Target, the type VI secretion system-associated protein TagF from Rhodobacterales: MFGFYGKIPAHGDFIRFRADVSFVAKWDQFLQEGLGESREALNSKWGAAYQNAPIWRFVLDPDVCGKRAMTGILMPSQDRVGRRFPLTIFHSLPQATSPSLLDDEPLMTELENTALACLDAQIDKDELARRLDAVPFMQAADTGDANGHSYWLSTFYAGTARRDTRRFDGMPKPAQFVELLTPDRGR

Starting design, a 63-residue minibinder: MNIEGLGILEIFILYRRAIKEAKKEGDKEKAKELAEEFLEIYEKIMGEPPYYLKKFLKKLVEE

Co-folded model of the target and the binder:
């Protein structure tokens, strides 16, 4: 069952749903520290980088962010008054799962579309939850190795699109978060 | 539409609202024009739009 954490325009404060405390606490720390470090790294360029950052798909090994393996997406977002913080949609996995799950286009596209829909202030957290309950999640992905990695993917072009893929030992460190705001687009 | 000084997230929010308003008035041609206009703006700023964005806008216009 999908959960979510972060900000969307319909609300003036953080939203959360089906948020396992150990996952969300570590995920929030990851985002807060990463955003903080990226502000220092990018200084006056941070606002543009955040606004222009893509959606990232992720697959997390067990014990990377809480005990359970996780998959989902991370999207730049904001609250009702424009305070910037990403929206995360996530689902626990029963075991280490192959990063080939990042290429499950029917699933990942549906999550991305659902997140983009929430950039409409008329779509609130209850509607987001209702839409996520309609998303089928079938655990057809291959078993992975429990290597303690996180795997990240963003696609910029349809079909044969150029891809930006990242693998980190554990979660990205705070100083590495800026890499998610400044993907290689030939800049 | 005035987008000067805005990032792509803010521009998307404005265009999504405008497309919704055009659909509410029954003006499907305007909704399609707005979606195409946003994708052109995206391309000037960011390069080729990602597949998920193109798919979302096509679905939004046609619903």
């Amino acid at each position: 069952m999908f959960g979510f954490y972060g900000k969307i325009p319909a609300h003036g404060d953080f939203i959360r749903f089906r948020a396992d405390v150990s996952f969300v606490a570590k995920w929030d720390q990851f985002l807060q520290e990463g955003l903080g470090e990226s502000r220092e790294a990018l200084n006056s360029k941070w606002g543009a980088a955040y606004q222009n950052a893509p959606i990232w798909r992720f697959v997390l090994d067990p014990d990377v962010c809480g005990k359970r393996a996780m998959t989902g997406i991370l999207m730049p977002s904001q609250d009702r008054v424009g305070r910037r913080f990403p929206l995360t949609i996530f689902h626990s996995l029963p075991q280490a799962t192959s990063p080939s799950l990042l290429d499950d286009e029917p699933l990942m596209t549906e999550l991305e579309n659902t997140a983009l829909a929430c950039l409409d202030a008329q779509i609130d957290k209850d509607e987001l939850a209702r839409r996520l309950d309609a998303v089928p999640f079938m655990q057809a992905a291959d078993t992975g190795d429990a290597n303690g990695h996180s795997y990240w993917l963003s696609t910029f072009y349809a079909g044969t699109a150029r891809r930006d893929t990242r693998r980190f030992d554990g979660m990205p460190k705070p100083a590495q978060f800026v890499e998610l705001l400044t993907p290689d687009r030939g800049r | 539409m005035n987008i000067e000084g805005l990032g792509i997230l803010e521009i998307f929010i404005l265009y999504r609202r405008a497309i919704k308003e055009a659909k509410k008035e029954g003006d499907k041609e305007k909704a399609k024009e707005l979606a195409e206009e946003f994708l052109e703006i995206y391309e000037k700023i960011m390069g080729e739009p990602p597949y998920y964005l193109k798919k979302f806008l096509k679905k939004l216009v046609e619903e």

The site centres on a target helix carrying T109, E112, N113, L116, A117 and L119, with D120 just beyond it. Binder helices 1 and 3 share this surface. The start of helix 1 also hydrogen bonds to target Q51 and N52, while the binder loop after helix 2 lies against target F156 and Y157. Nothing here has been assayed: the structures and all effects on binding are model predictions.

Each variant is compared with the working design, meaning the best so far. The first is P49→M, in the binder loop, where the proline only grazes target F156. Against the target, this form is predicted to perform far worse than the starting design. No reliable bound arrangement emerges. So little contact is at stake that the proline probably matters for the shape of the loop.

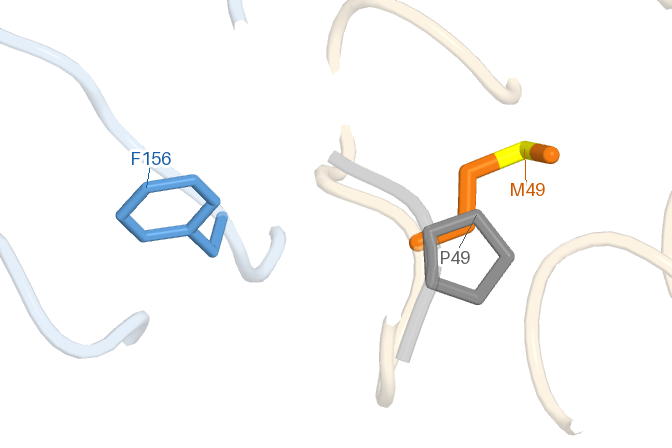
P49→M overlaid on the earlier pose near target F156, with the old side chain gray, the new one orange and target residues blue. Here and below, any dashes link polar atoms that lie close in one sampled model; the discussion ignores those that don't recur across predictions.

Y52→I replaces a helix 3 tyrosine that hydrogen bonds to the backbone of target I55 and rests against I55, E112 and L116. With this replacement included, the binder is expected to underperform the working design by a wide margin. The model cannot place it with confidence, plausibly because isoleucine has neither the ring's reach nor its hydroxyl.

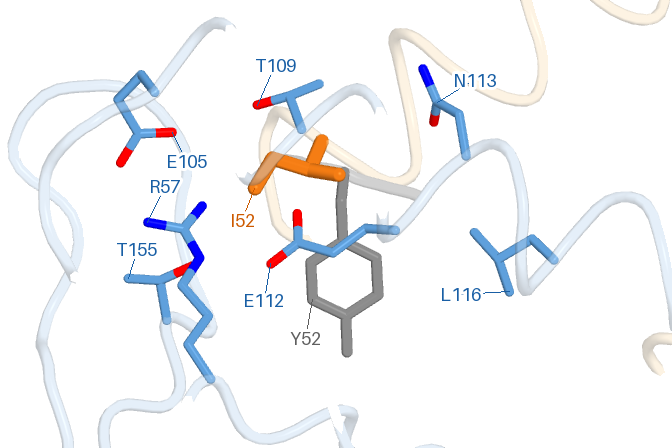
Y52→I overlaid on the earlier pose, with target residues including E112, N113 and L116.

F56→L alters a helix 3 ring that covers target N113, L116 and A117. Here predicted binding suffers badly, and no convincing complex forms. Leucine is still hydrophobic, so the patch seems to need a broad, flat side chain.

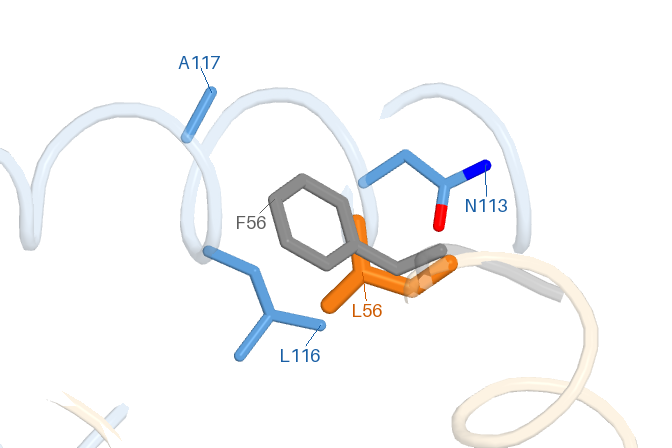
F56→L overlaid on the earlier pose beside target N113, L116 and A117.

In helix 1, I13→L rearranges a side chain that touches target Q78. With it present, the binder's modelled hold on the target loosens. The leucine meets target L119 instead, while binder L9 loses target S77 and binder K20 loses its hydrogen bond to target Q122. Moving the branch point may change how the helix sits.

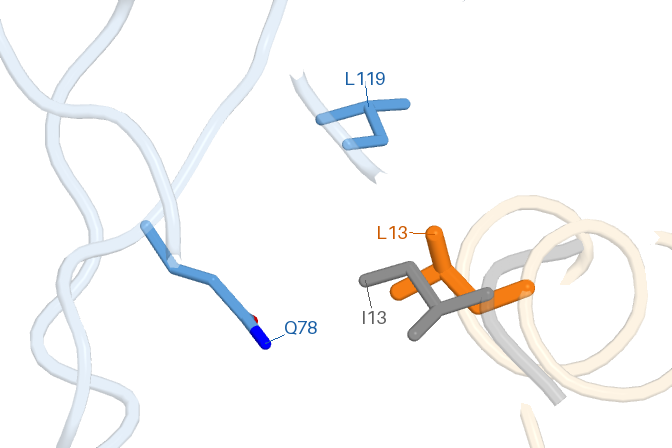
I13→L with target Q78 and L119.

P50→L replaces the loop proline lying against target F156. For this binder, the change is computed to hinder binding severely. The variant has no dependable docked position. Proline likely supplies both a snug fit to the aromatic ring and a rigid entry into helix 3.

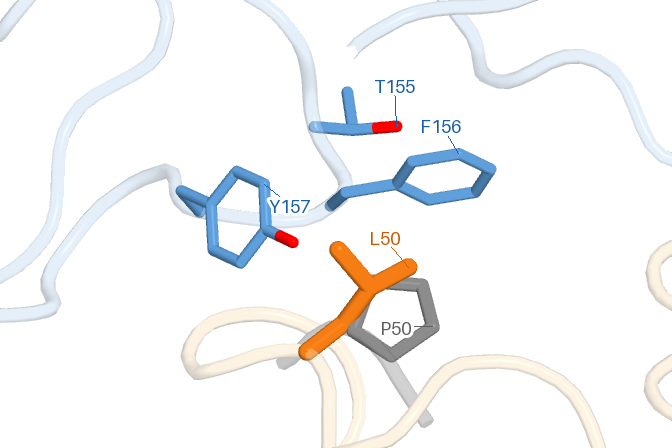
P50→L with target T155, F156 and Y157.

K55→S shortens a helix 3 lysine that leans on target T109. The serine form is predicted to perform better than the working design, and it is carried forward. S55 hydrogen bonds to target N113, and binder L53 now reaches target L116. A small polar side chain may let the two helices settle closer together.

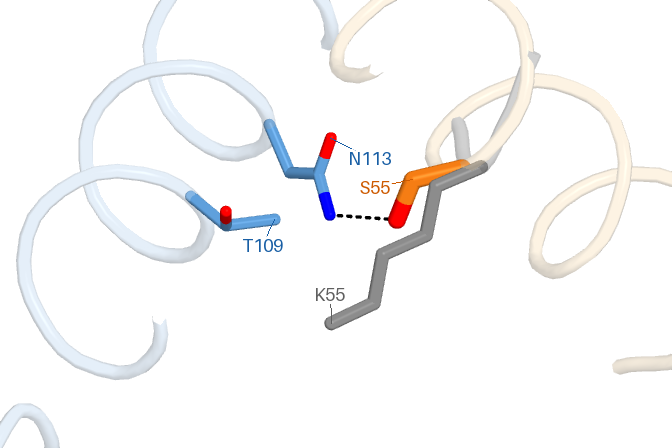
K55→S with target T109 and N113.

F56→V puts a small, branched side chain in place of the ring over target N113, L116 and A117. As long as it is included, the binder is expected to fall far short of the working design. Valine makes no lasting contact, and the binder shifts. Binder R17 gains a salt bridge to target D120, but binder L9 loses target Q51 and S77, including the backbone hydrogen bond to Q51. The ring apparently helps position the whole binder.

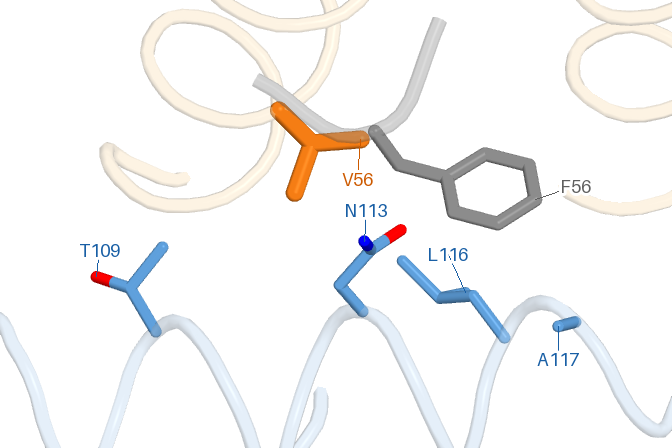
F56→V with target T109, N113, L116 and A117.

L53→V trims the helix 3 leucine that now touches target L116. Modelled binding suffers heavily, with no trustworthy placement on the target. Valine is shorter and less comfortable in a helix, and either property could be responsible.

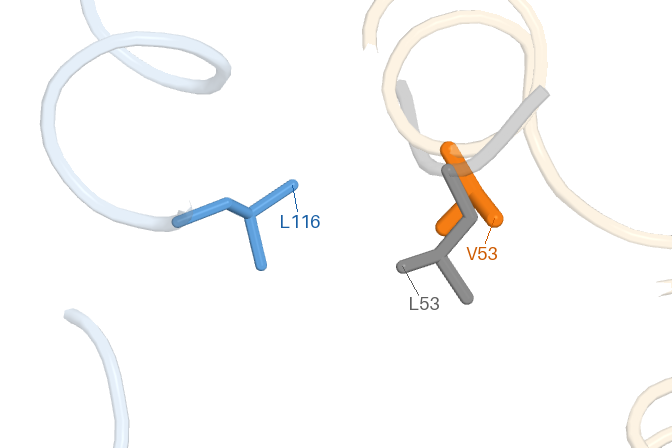
L53→V with target L116.

In helix 2, M46→L changes a residue that sits against target N52 and R185. Provided leucine is present, the binder's hold is predicted to tighten, so L46 joins the working design. It touches the same target residues, while binder E10 loses its salt bridge to target R84. These contacts don't explain the gain, though a less flexible side chain may cost less to fix in place.

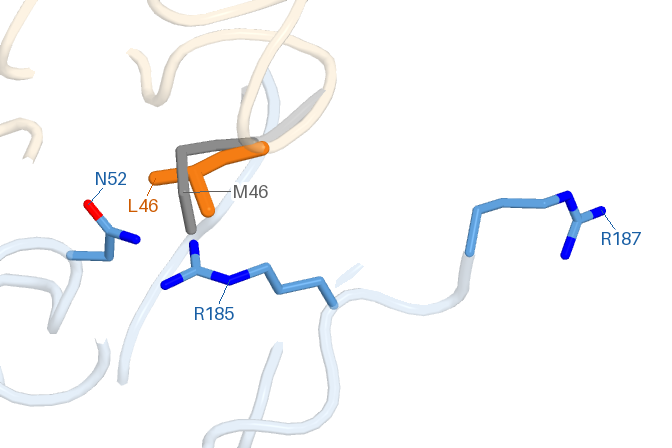
M46→L with target N52, R185 and R187.

K44→E reverses a helix 2 charge that has no persistent contact with the target. The replacement is computed to be roughly binding-neutral and is not kept. Glutamate finds no partner either, which probably explains why so little changes.

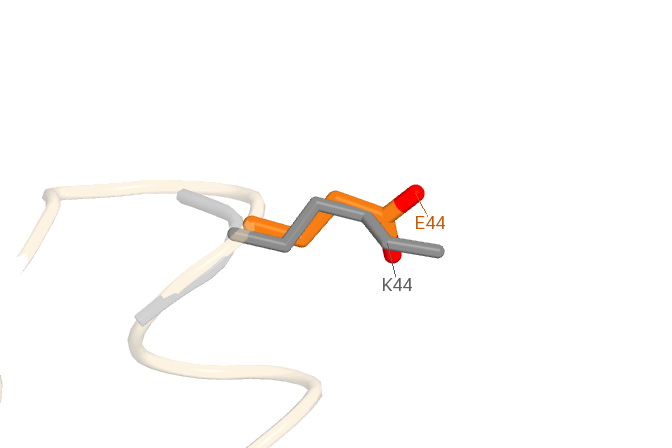
K44→E, with no target residue close enough to be drawn.

K59→R changes a helix 3 lysine that just brushes target E110 and N113. In the model, the arginine form performs on a par with the working design, so lysine stays. R59 makes a salt bridge to E110 and contacts N113, and the backbone of binder F56 gains a hydrogen bond to N113. The cost of pulling these polar groups out of water may cancel the benefit.

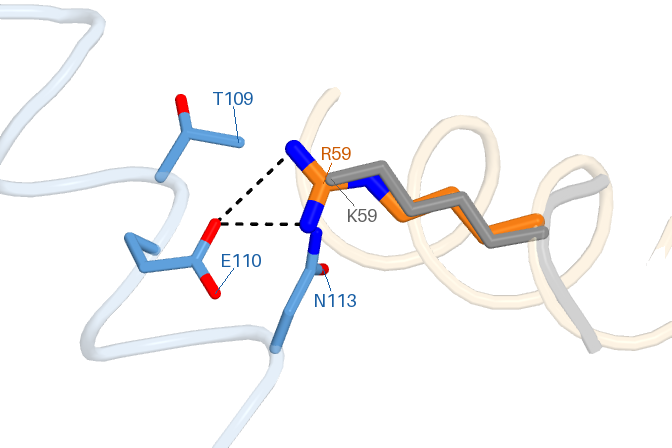
K59→R with target T109, E110 and N113.

Y51→F removes the hydroxyl from a helix 3 residue in light contact with target T109 and A158. With this replacement, the binder is expected to track the working design closely, and tyrosine is retained. The phenylalanine rests on A158, and the hydroxyl seems to contribute little.

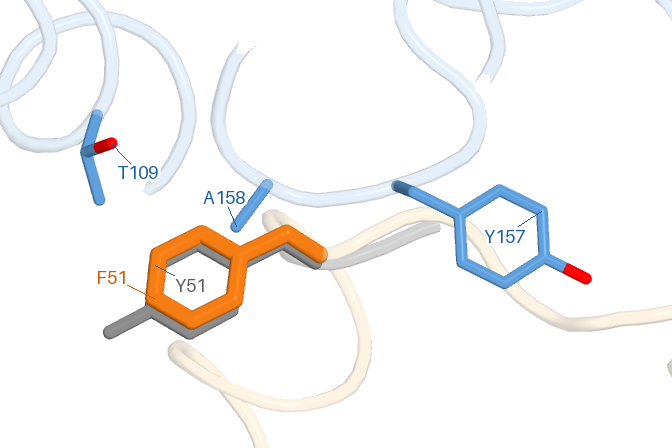
Y51→F with target T109, Y157 and A158.

R16→Q replaces a helix 1 arginine that lies against target A117 and D120, hydrogen bonding to the backbone of the former and forming a salt bridge with the latter. Predicted binding improves, and Q16 is adopted. Glutamine hydrogen bonds to the backbone of target L116 and still touches D120. Binder K20 settles against D120 and gives up its bond to target Q122, while binder Y51 gains contact with target T109. Since K20 already pairs with D120, a shorter, neutral donor may suit this spot better than another positive charge.

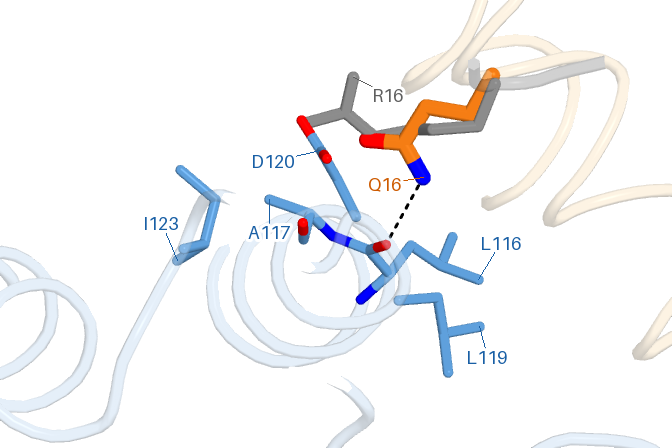
R16→Q with target L116, A117, L119, D120 and I123.

Y52→H puts a smaller ring where tyrosine bonds to the target I55 backbone and contacts I55 and E112. With histidine present, the computed hold loosens. H52 touches and hydrogen bonds to E112 but loses I55. Farther off, binder G7 and E10 lose hydrogen bonds to target Q51, and binder I8 no longer nestles against target N52. Histidine is probably too short to span the same gap.

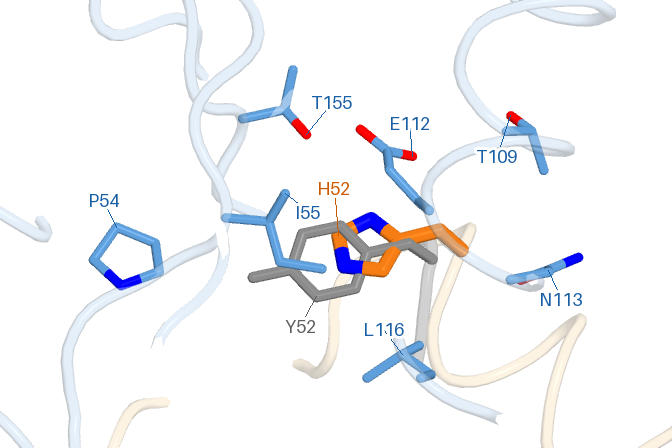
Y52→H with target residues including P54, I55 and E112.

F56→Y adds a hydroxyl to the ring covering target N113, L116 and A117. For this binder, the change is predicted to be about neutral, and phenylalanine stays. Tyrosine keeps those contacts and adds a hydrogen bond from its backbone to N113. Binder I13 gains target L119 and binder Q16 bonds to the target D120 backbone, while binder G7 and E10 lose hydrogen bonds to target Q51. Given the leucine and valine results, the aromatic ring looks like the essential feature.

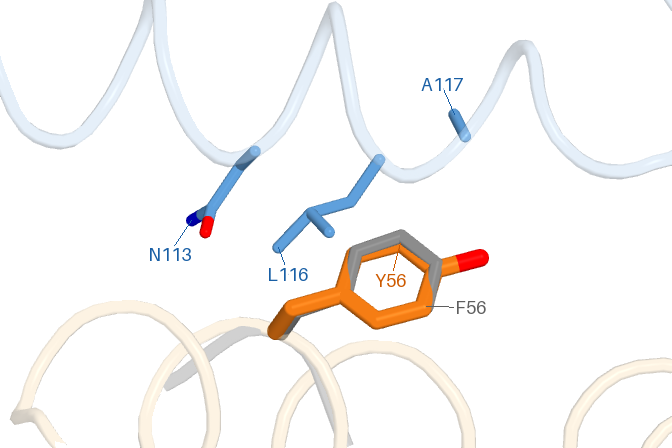
F56→Y with target N113, L116 and A117.

Y52→W enlarges the ring that sits against target I55 and E112 and bonds to the I55 backbone. This form is predicted to perform far worse than the working design, and its position on the target is uncertain. Together with isoleucine and histidine, it suggests a recess matched to tyrosine's size and terminal hydroxyl.

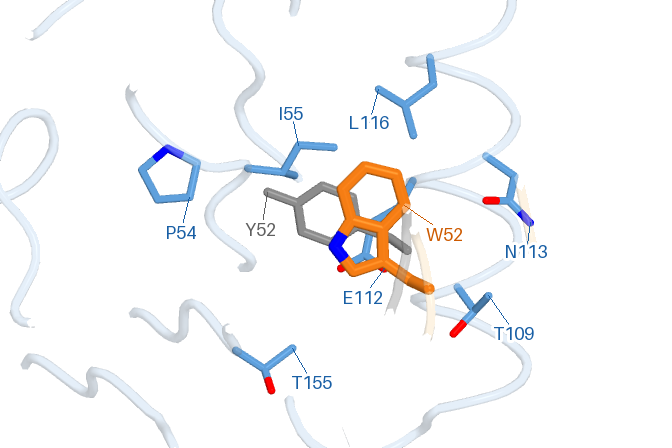
Y52→W overlaid on the earlier pose, with target residues including P54, I55 and E112.

The best design overall is R16→Q/M46→L/K55→S, which has a confidently modelled interface and is predicted to bind far better than the start: MNIEGLGILEIFILYQRAIKEAKKEGDKEKAKELAEEFLEIYEKILGEPPYYLKSFLKKLVEE

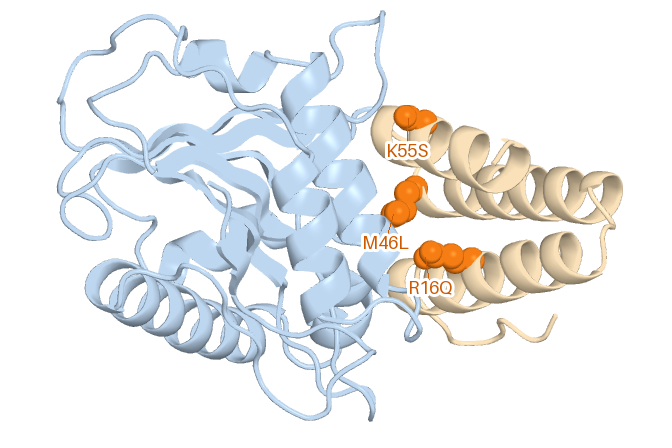
The whole final complex, with the target pale blue, the binder pale orange and the R16→Q/M46→L/K55→S side chains as orange spheres.

The predictions favor a binder that covers target L116, A117 and L119 with hydrophobic side chains, here L9, F12, L53 and either phenylalanine or tyrosine at 56. They also favor hydrogen bonds involving backbone: binder Y52 to target I55, binder Q16 to target L116, and binder residues 7 to 10 to target Q51 and N52. Around that core, the binder does best with serine at 55 facing target N113, leucine at 46 and isoleucine at 13, while K20 pairs with target D120.

Binder positions 44, 51 and 59 tolerate the replacements tried, with no predicted gain even from an added salt bridge. The changes to avoid are replacing the loop prolines at 49 and 50, shortening L53, removing the ring at 56, and putting a smaller or larger side chain in place of Y52.